# Mutations in a minibinder against 3-deoxy-manno-octulosonate cytidylyltransferase

The target was 3-deoxy-manno-octulosonate cytidylyltransferase from Bdellovibrionota.

Target sequence: MAKNRVLVLIPARYASTRYPGKPLAQINGKSMIQRVFENCTSMGASPSFDCQAYVVTDDQKIENHVKEFGGNVIRVDDDVQSGTERIYLAFQKSSDKKFDLIINVQGDEPLLTGEELERLAQFHLDSNFDIATLVKKNEDLEELKNPNIVKAVVAPTGRCLYFSRGCIPFDRDGSELTSWWQHIGVYSYRPTALQKFCESPMGVYENIEKLEQLRAMEQGMSIGALVTNLNLIGVDTPEDLKKLEGMFDE

Starting binder sequence: SEDARIEAEIDRLMALLQALNNQPDTPEVREQMFELRAMLYQLAALNEDHWSRLYRFLARARRERAQ

Computed backbone of the complex, before any changes:
């Protein structure tokens, strides 16, 4: 039986205004990018998938580091505006383009597991969405007000109706909303969807919200979300890194 | 209970999916099956027993339809 083929691409850049060198930051003796890479490769142990994982970078320090820990890396030095465009160029450079799915995994999500990537891939393959992503049930109504947390409104099928940094959905009477969907920024693309996304112009609402997925929605592409209960901590600051040190007590 | 309601809805949707799985392969049947599978994934996503049962059900359904 032929396994479904999945390409996992992990964009990582050295340059950042808030946290230069973030992918190389150490968490209990392993760099953040090493932890993300190793989590992604654990998907390859699945009997359902033939998985290939690569770090994608424009930086020599990151490339050297990935090679040193025995990981796979693709160098894309092109001047692109987003990590999604960078992984698209990496996909175009691959010698084997026969993948069922291309998954963009952020280099700053070290708690995202290979098991959850497998679940996302299986959900996506069993549905007809152009793009698949993850959402987490959040019951903290104060976090709903945080514009750095992305909110999704999702139909029972998982079809995403909208994403915003604003407080959505609106609870008109203040008595109905007990939870909301927090978007987790991992994306699975069908190859034609990734191509269409990267070849499309920047969306109007994409630019206003600073949310790339809104380009897909403006282009009429469907996005399906799978519910997860993983407790994910994205690393944006050194303080976020300290929270993670207690979670890897090895 | 909420878990009992979820389990009952999973059973209902699995029965609908099985009925569609026995029908001829048309674009309309394929679209309905995609929608039912997507809904089943949402219901099962947070309970390991539900997920395991759904995974086995879908694997069997794919084998039956391929024959």
């Amino acid at each position: 039986m032929a396994k479904n083929r999945v390409l996992v691409l992990i964009p990582a850049r050295y340059a950042s205004t808030r946290y230069p060198g973030k992918p190389l930051a150490q968490i209990n003796g392993k760099s953040m990018i090493q932890r993300v890479f190793e989590n992604c490769t654990s998907m390859g142990a699945s009997p359902s998938f033939d998985c290939q994982a690569y770090v994608v970078t424009d930086d020599q320090k990151i490339e050297n580091h990935v090679k040193e820990f025995g990981g796979n890396v693709i160098r894309v030095d092109d001047d692109v505006q987003s990590g999604t465009e960078r992984i698209y160029l990496a996909f175009q450079k691959s010698s084997d383009k026969k993948f069922d799915l291309i998954i963009n995994v952020q280099g700053d999500e070290p708690l995202l597991t290979g098991e959850e990537l497998e679940r996302l891939a299986q959900f996506h393959l069993d549905s007809n969405f152009d793009i698949a992503t993850l959402v987490k049930k959040n019951e903290d109504l104060e976090e709903l007000k945080n514009p750095n947390i992305v909110k999704a409104v999702v139909a029972p099928t998982g079809r995403c109706l909208y994403f915003s940094r604003g407080c959505i959905p609106f609870d008109r009477d203040g008595s109905e909303l007990t939870s909301w969907w927090q978007h987790i920024g991992v994306y699975s693309y069908r190859p034609t969807a990734l191509q269409k996304f990267c070849e499309s112009p920047m969306g109007v609402y994409e630019n206003i919200e600073k949310l790339e997925q809104l380009r897909a929605m403006e282009q009429g592409m469907s996005i399906g979300a799978l519910v997860t209960n993983l407790n994910l901590i994205g690393v944006d600051t050194p303080e976020d890194l300290k929270k993670l040190e207690g979670m890897f007590d090895e | 209970s909420e878990d009992a309601r979820i389990e009952a809805e999973i059973d209902r949707l699995m029965a609908l999916l099985q009925a569609l799985n026995n029908q001829p392969d048309t674009p309309e049947v394929r679209e309905q099956m995609f929608e039912l599978r997507a809904m089943l994934y949402q219901l099962a996503a947070l309970n390991e027993d539900h997920w395991s049962r759904l995974y086995r059900f879908l694997a069997r359904a794919r084998r039956e339809r391929a024959q």

All structures and binding effects were computed rather than measured, and may be mistaken.

## 1. E35P+Y41I+A45M+R62K

In the starting binder, E35 touched target T157, Y41 lay against target Q122 and F123, and A45 met target R119 and V227. Target D126 accepted a hydrogen bond from Y41 and paired with R62. The four mutations brought a large predicted loss. No reliable complex emerged, so the cause was unclear, although proline may have disrupted the binder's second helix.

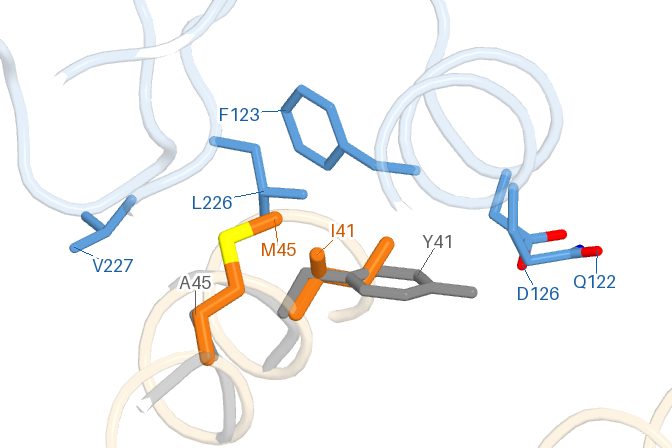
A45M and Y41I overlaid on the earlier pose, with old side chains gray, new ones orange and target residues, including F123, D126 and V227, blue. Throughout, dashed lines are the polar contacts of just the one model drawn; a bond that most other predictions lack is treated as absent in the text.

## 2. F34R

Binder F34, in the second helix, rested on target D126, S127 and N128. Arginine was predicted to diminish binding greatly. The binder could not be placed with confidence, perhaps because a long, charged side chain fitted poorly where the ring had lain.

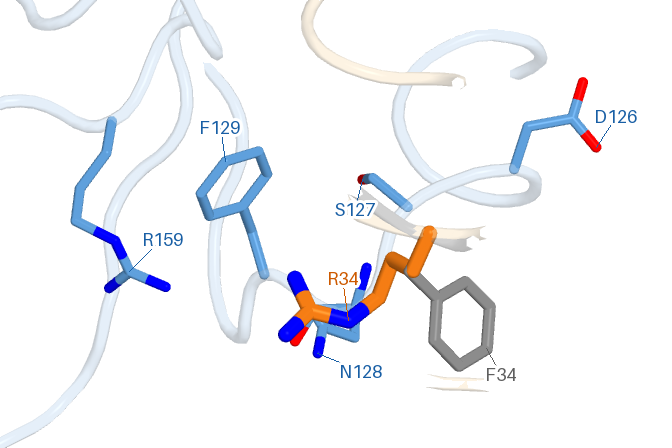
F34R overlaid on the earlier pose beside target D126, S127 and N128.

## 3. A38Q+E48Y+W51D+R62D

Binder A38 touched target T157 and W51 covered target R119 and L226, while E48 and R62 formed salt bridges with target R119 and D126, respectively. Predicted affinity was far lower, with no dependable pose. Removing tryptophan's broad surface and placing an acid near target D126 were plausible causes, though neither was isolated.

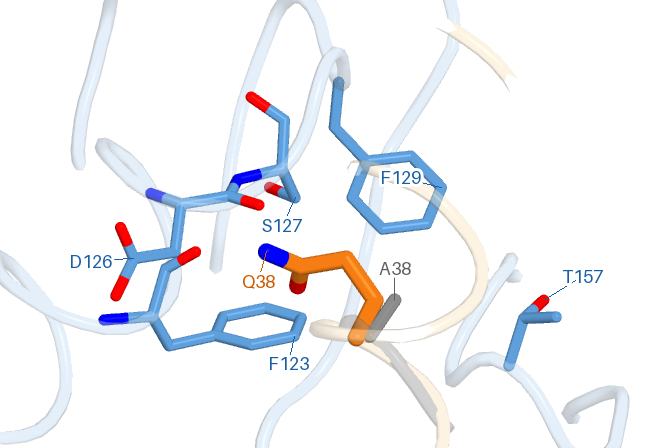
A38Q overlaid on the earlier pose near target F123, F129 and T157.

## 4. E31R+R37L+Y41S+L58F

Binder E31 hydrogen-bonded to target N128, and R37 and Y41 to target D126, which L58 only grazed. This variant was predicted to be very harmful. Its placement was uncertain, but serine probably could not fill the space left by tyrosine.

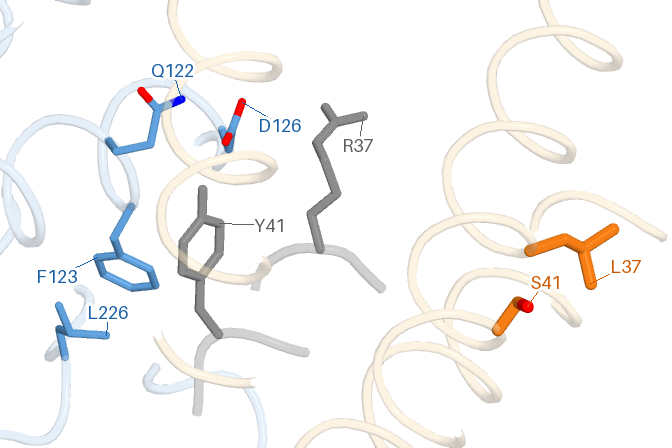
Y41S and R37L overlaid on the earlier pose beside target Q122, F123 and D126.

## 5. E31Q

This mutation removed the charge from binder E31, the hydrogen-bond partner of target N128. It was predicted to be harmless but offered no gain and was not kept. Glutamine preserved the bond, suggesting that the charge was dispensable.

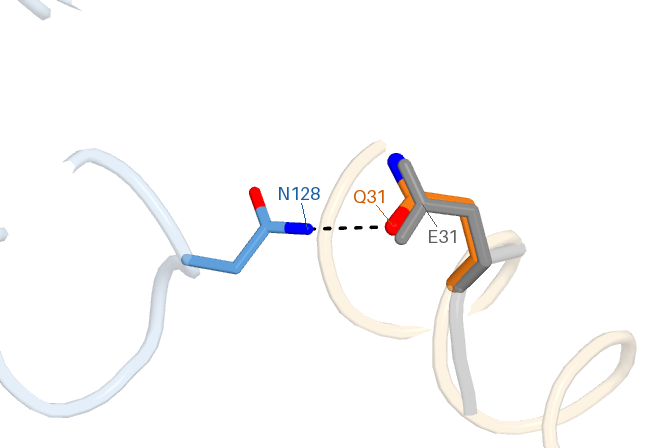
E31Q beside target N128.

## 6. A38I+E48Q

Binder A38 sat against target T157, and E48, in the third helix, paired with target R119. Predicted binding was much weaker after both were replaced, and no convincing complex formed. Crowding by isoleucine, loss of the salt bridge or both could have been responsible.

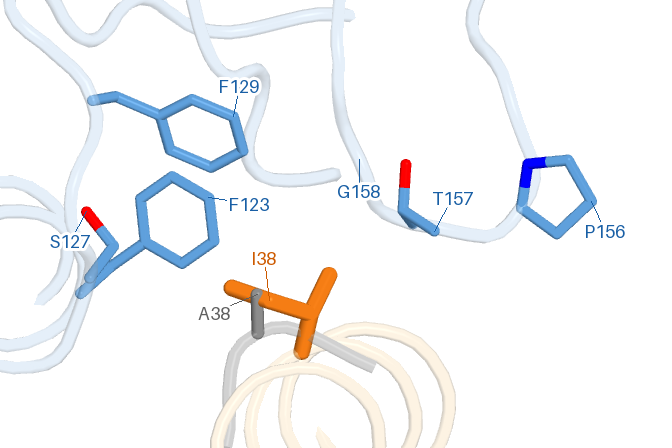
A38I among target F123, S127, F129 and T157.

## 7. Q42S+E48D

Both mutations shortened binder side chains: Q42 had touched target T157 and G158 and hydrogen-bonded to the target's A225 backbone, while E48 had paired with target R119. The result was a predicted loss. Aspartate kept the salt bridge, whereas serine lost the backbone bond and only brushed the target loop, making position 42 the likelier cause.

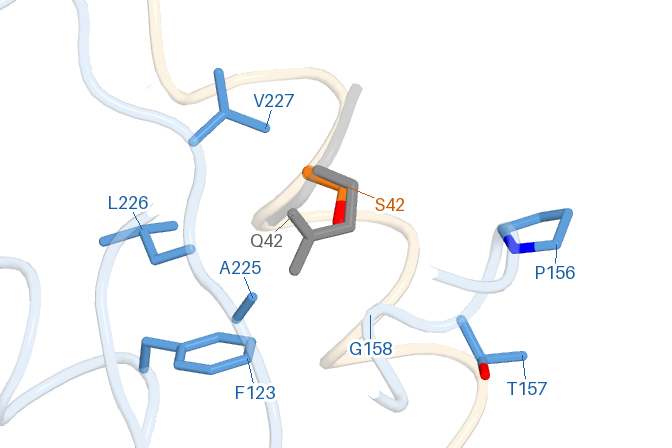
Q42S near target P156, G158 and A225.

## 8. L46Y

Binder L46, in the loop between the second and third helices, nestled against target V227, T228 and N229. With tyrosine, predicted affinity was far lower. The ring met target W181 instead, and binder W51 lost target L226 as Y41 gained it. The site apparently suited leucine better than a larger aromatic group.

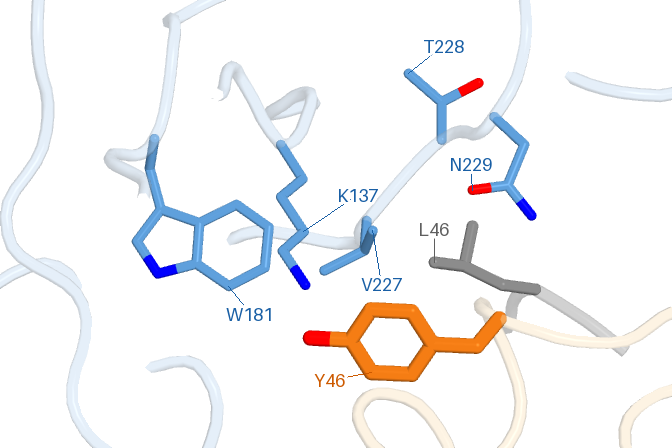
L46Y with target W181, V227, T228 and N229.

## 9. R37Y

Binder R37 lay along target D126 and hydrogen-bonded to its backbone. Tyrosine was predicted to diminish binding. It scarcely reached D126, and binder F34 also lost contact with that residue, suggesting that the rigid ring disturbed local packing.

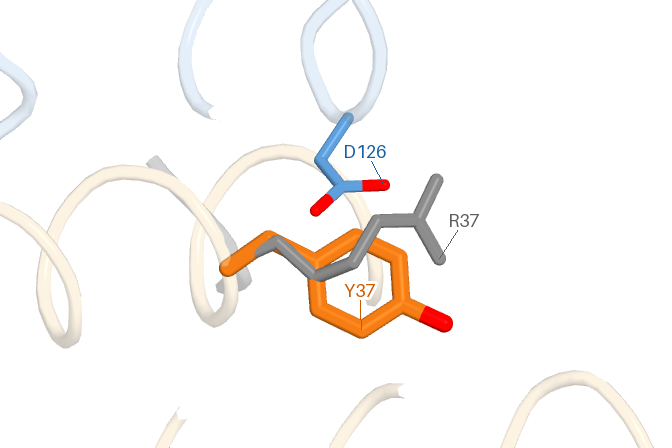
R37Y beside target D126.

## 10. E31F+F34L+Q42H+R62M

Binder E31, F34 and R62 together engaged the target from D126 to N128, while Q42 bonded to the target's A225 backbone. Replacing all four was predicted to be very harmful. Without a trustworthy pose, the cause remained unresolved, although several polar interactions were probably lost together.

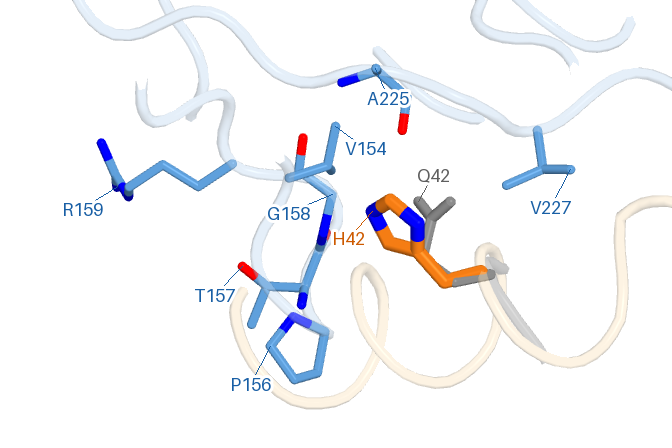
Q42H overlaid on the earlier pose near target T157, G158 and A225.

## 11. L16Q+F34G

Binder L16, in the first helix, had no consistent target contact, whereas F34 covered target D126, S127 and N128. The pair was predicted to boost binding and replaced the starting design as the running best. Q16 likewise made no lasting contact and G34 hardly met the target, so the contacts did not explain the gain. Removing the ring may have eased crowding.

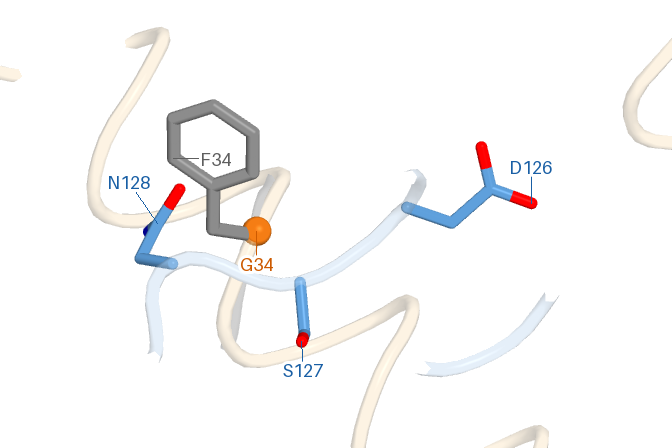
F34G beside target D126, S127 and N128.

## 12. A38T

In the running best, binder A38 only skimmed target F123, S127, F129 and T157. Predicted binding was stronger with threonine, and the mutation was carried forward. T38 packed against the first three and hydrogen-bonded to the T157 backbone, while several neighboring contacts shifted. Its methyl and hydroxyl groups probably suited this partly nonpolar, partly polar recess.

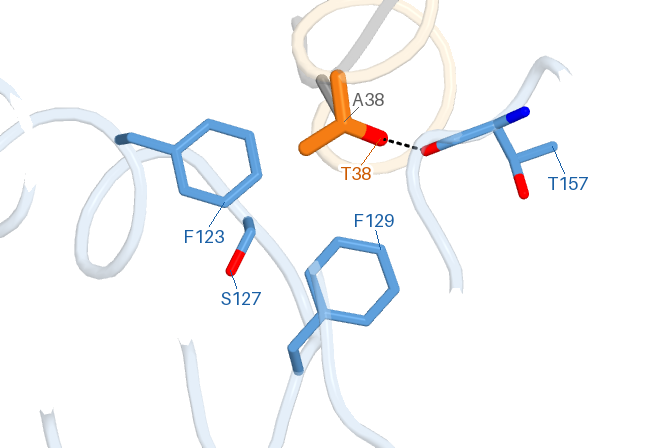
A38T among target F123, S127, F129 and T157.

## 13. T38G+Y55M

Binder T38 filled that recess, while Y55, in the third helix, lightly touched target E118. Predicted affinity was essentially unchanged, and the running best stood. Glycine gave up threonine's contacts, but binder M55 and Y41 gained contacts with target Q122, and binder M39 with target P156, which may have compensated.

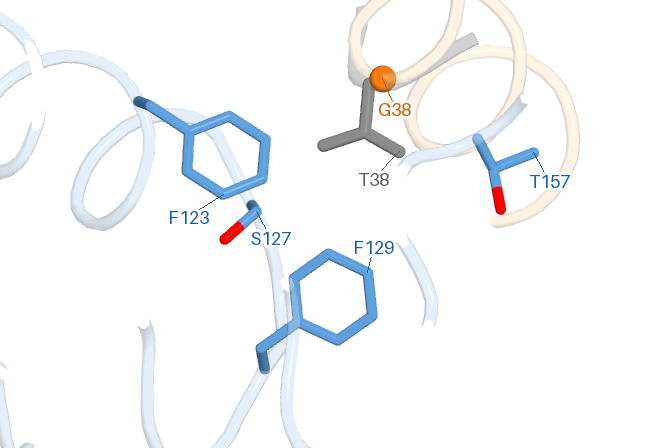
T38G among target F123, S127, F129 and T157.

## 14. G34F

Phenylalanine was restored at binder position 34, where glycine had only grazed target D126, S127 and N128. This was predicted to be harmful. The ring regained all three contacts, but binder Y41 lost target L226 and binder L46 lost target K137, amid other shifts. F34 and T38, one helical turn apart, may have favored different seatings of the helix.

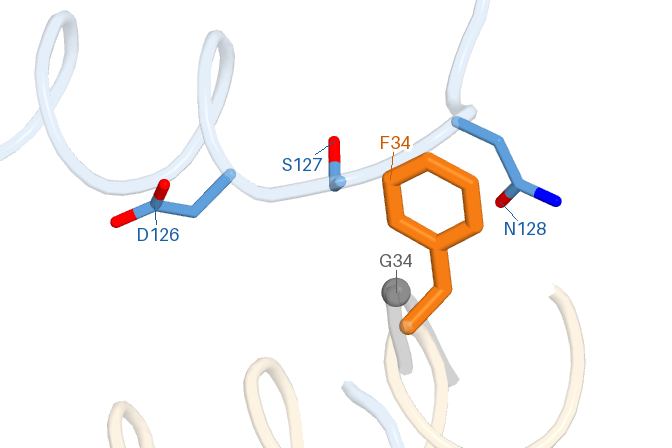
G34F beside target D126, S127 and N128.

## 15. G34F+R37I+T38G+Y55M

This variant combined the mutations of variants 13 and 14 with replacement of binder R37, which bonded to the backbone of target D126. It gave a predicted gain and became the running best. F34 and I37 both packed against target D126. Binder Y41 gained a hydrogen bond to the target's Q122 backbone, and binder A45 and L46 recovered their respective contacts with target R119 and V227. Glycine at position 38 may have let the helix settle with F34 present, though isoleucine could also have helped directly.

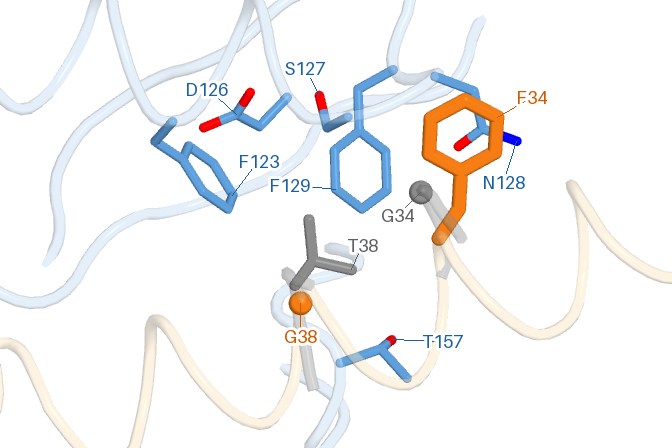
T38G and G34F near target F123, D126, N128 and T157.

## 16. Y41F+Q42L

Binder Y41 hydrogen-bonded to target Q122 and D126, and Q42 to the target's A225 backbone. With nonpolar replacements, predicted binding was weaker. F41 retained packing only against target F123 and D126, while L42 touched target P156. The missing hydrogen bonds probably accounted for the loss, but the two mutations could not be separated.

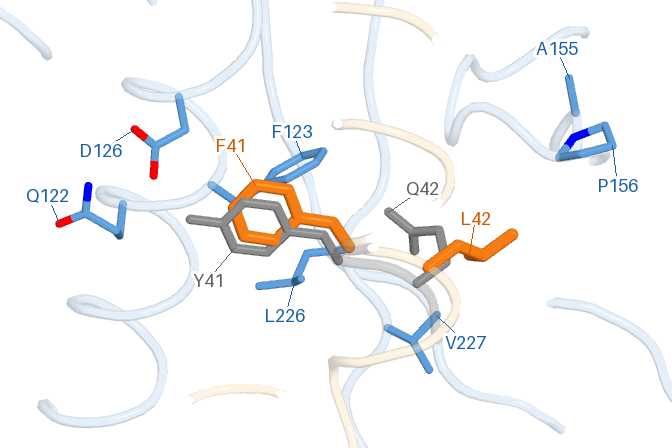
Y41F and Q42L near target Q122, F123, D126 and P156.

## 17. E35I+Y41F+L46G+E48K

Binder E35 touched target T157, Y41 bonded to target Q122 and D126, L46 covered target V227 to N229, and E48 paired with target R119 close to the like-charged E115. A large predicted loss followed. I35 kept its contact, but F41 lacked the hydrogen bonds and G46 shed nearly all the loop's packing. K48 paired with target E115 instead of R119, which apparently could not offset those losses.

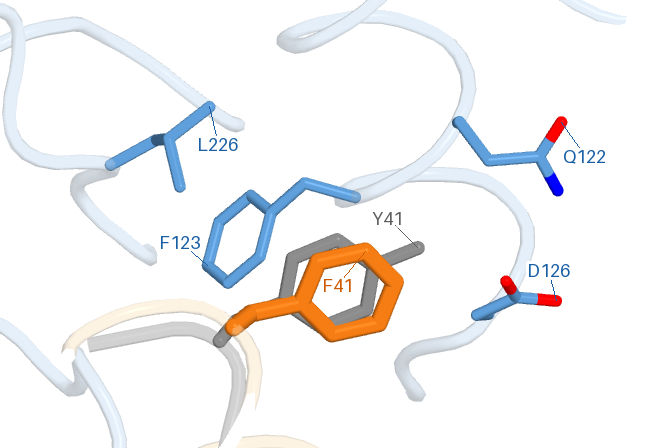
Y41F beside target Q122, F123, D126 and L226.

## The best design and the target's preferences

Variant 15 was the best overall. It differed from the start by L16Q+R37I+A38G+Y55M, and its predicted affinity was far higher.

Final binder sequence: SEDARIEAEIDRLMAQLQALNNQPDTPEVREQMFELIGMLYQLAALNEDHWSRLMRFLARARRERAQ

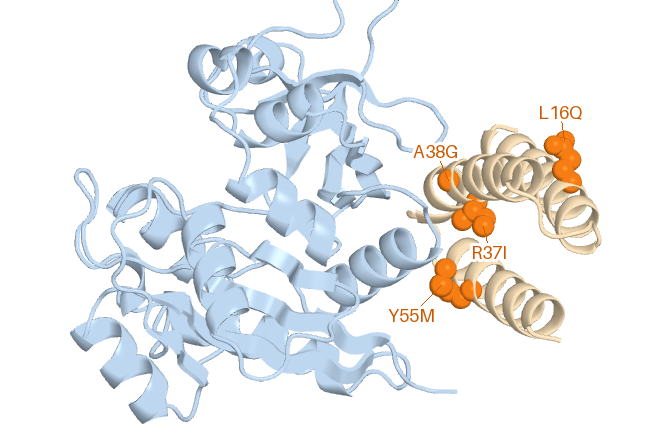
The final complex, with the target pale blue, the binder pale orange and side chains differing from the start as orange spheres.

The predictions favored an interface carried by the binder's second helix and the following loop. At its center, Y41 combined aromatic packing with hydrogen bonds to target Q122 and D126, Q42 offered an amide long enough to reach the target's A225 backbone, and L46 fitted an aliphatic side chain against target V227 to N229. From the third helix, W51 covered target R119 and L226, while E48 and R62 complemented the charges of target R119 and D126, although none of these three was mutated alone.

Binder positions 34 and 38 appeared best chosen together: glycine at 34 with threonine at 38, or, better still, phenylalanine at 34 with glycine at 38 alongside I37 and M55. Position 31 accepted an acid or an amide. The predictions disfavored arginine at 34 and tyrosine at 37 or 46. Less certainly, because the mutations came in groups, they also argued against larger side chains at 38, proline within the second helix, and removing the hydrogen bonds at 41 and 42.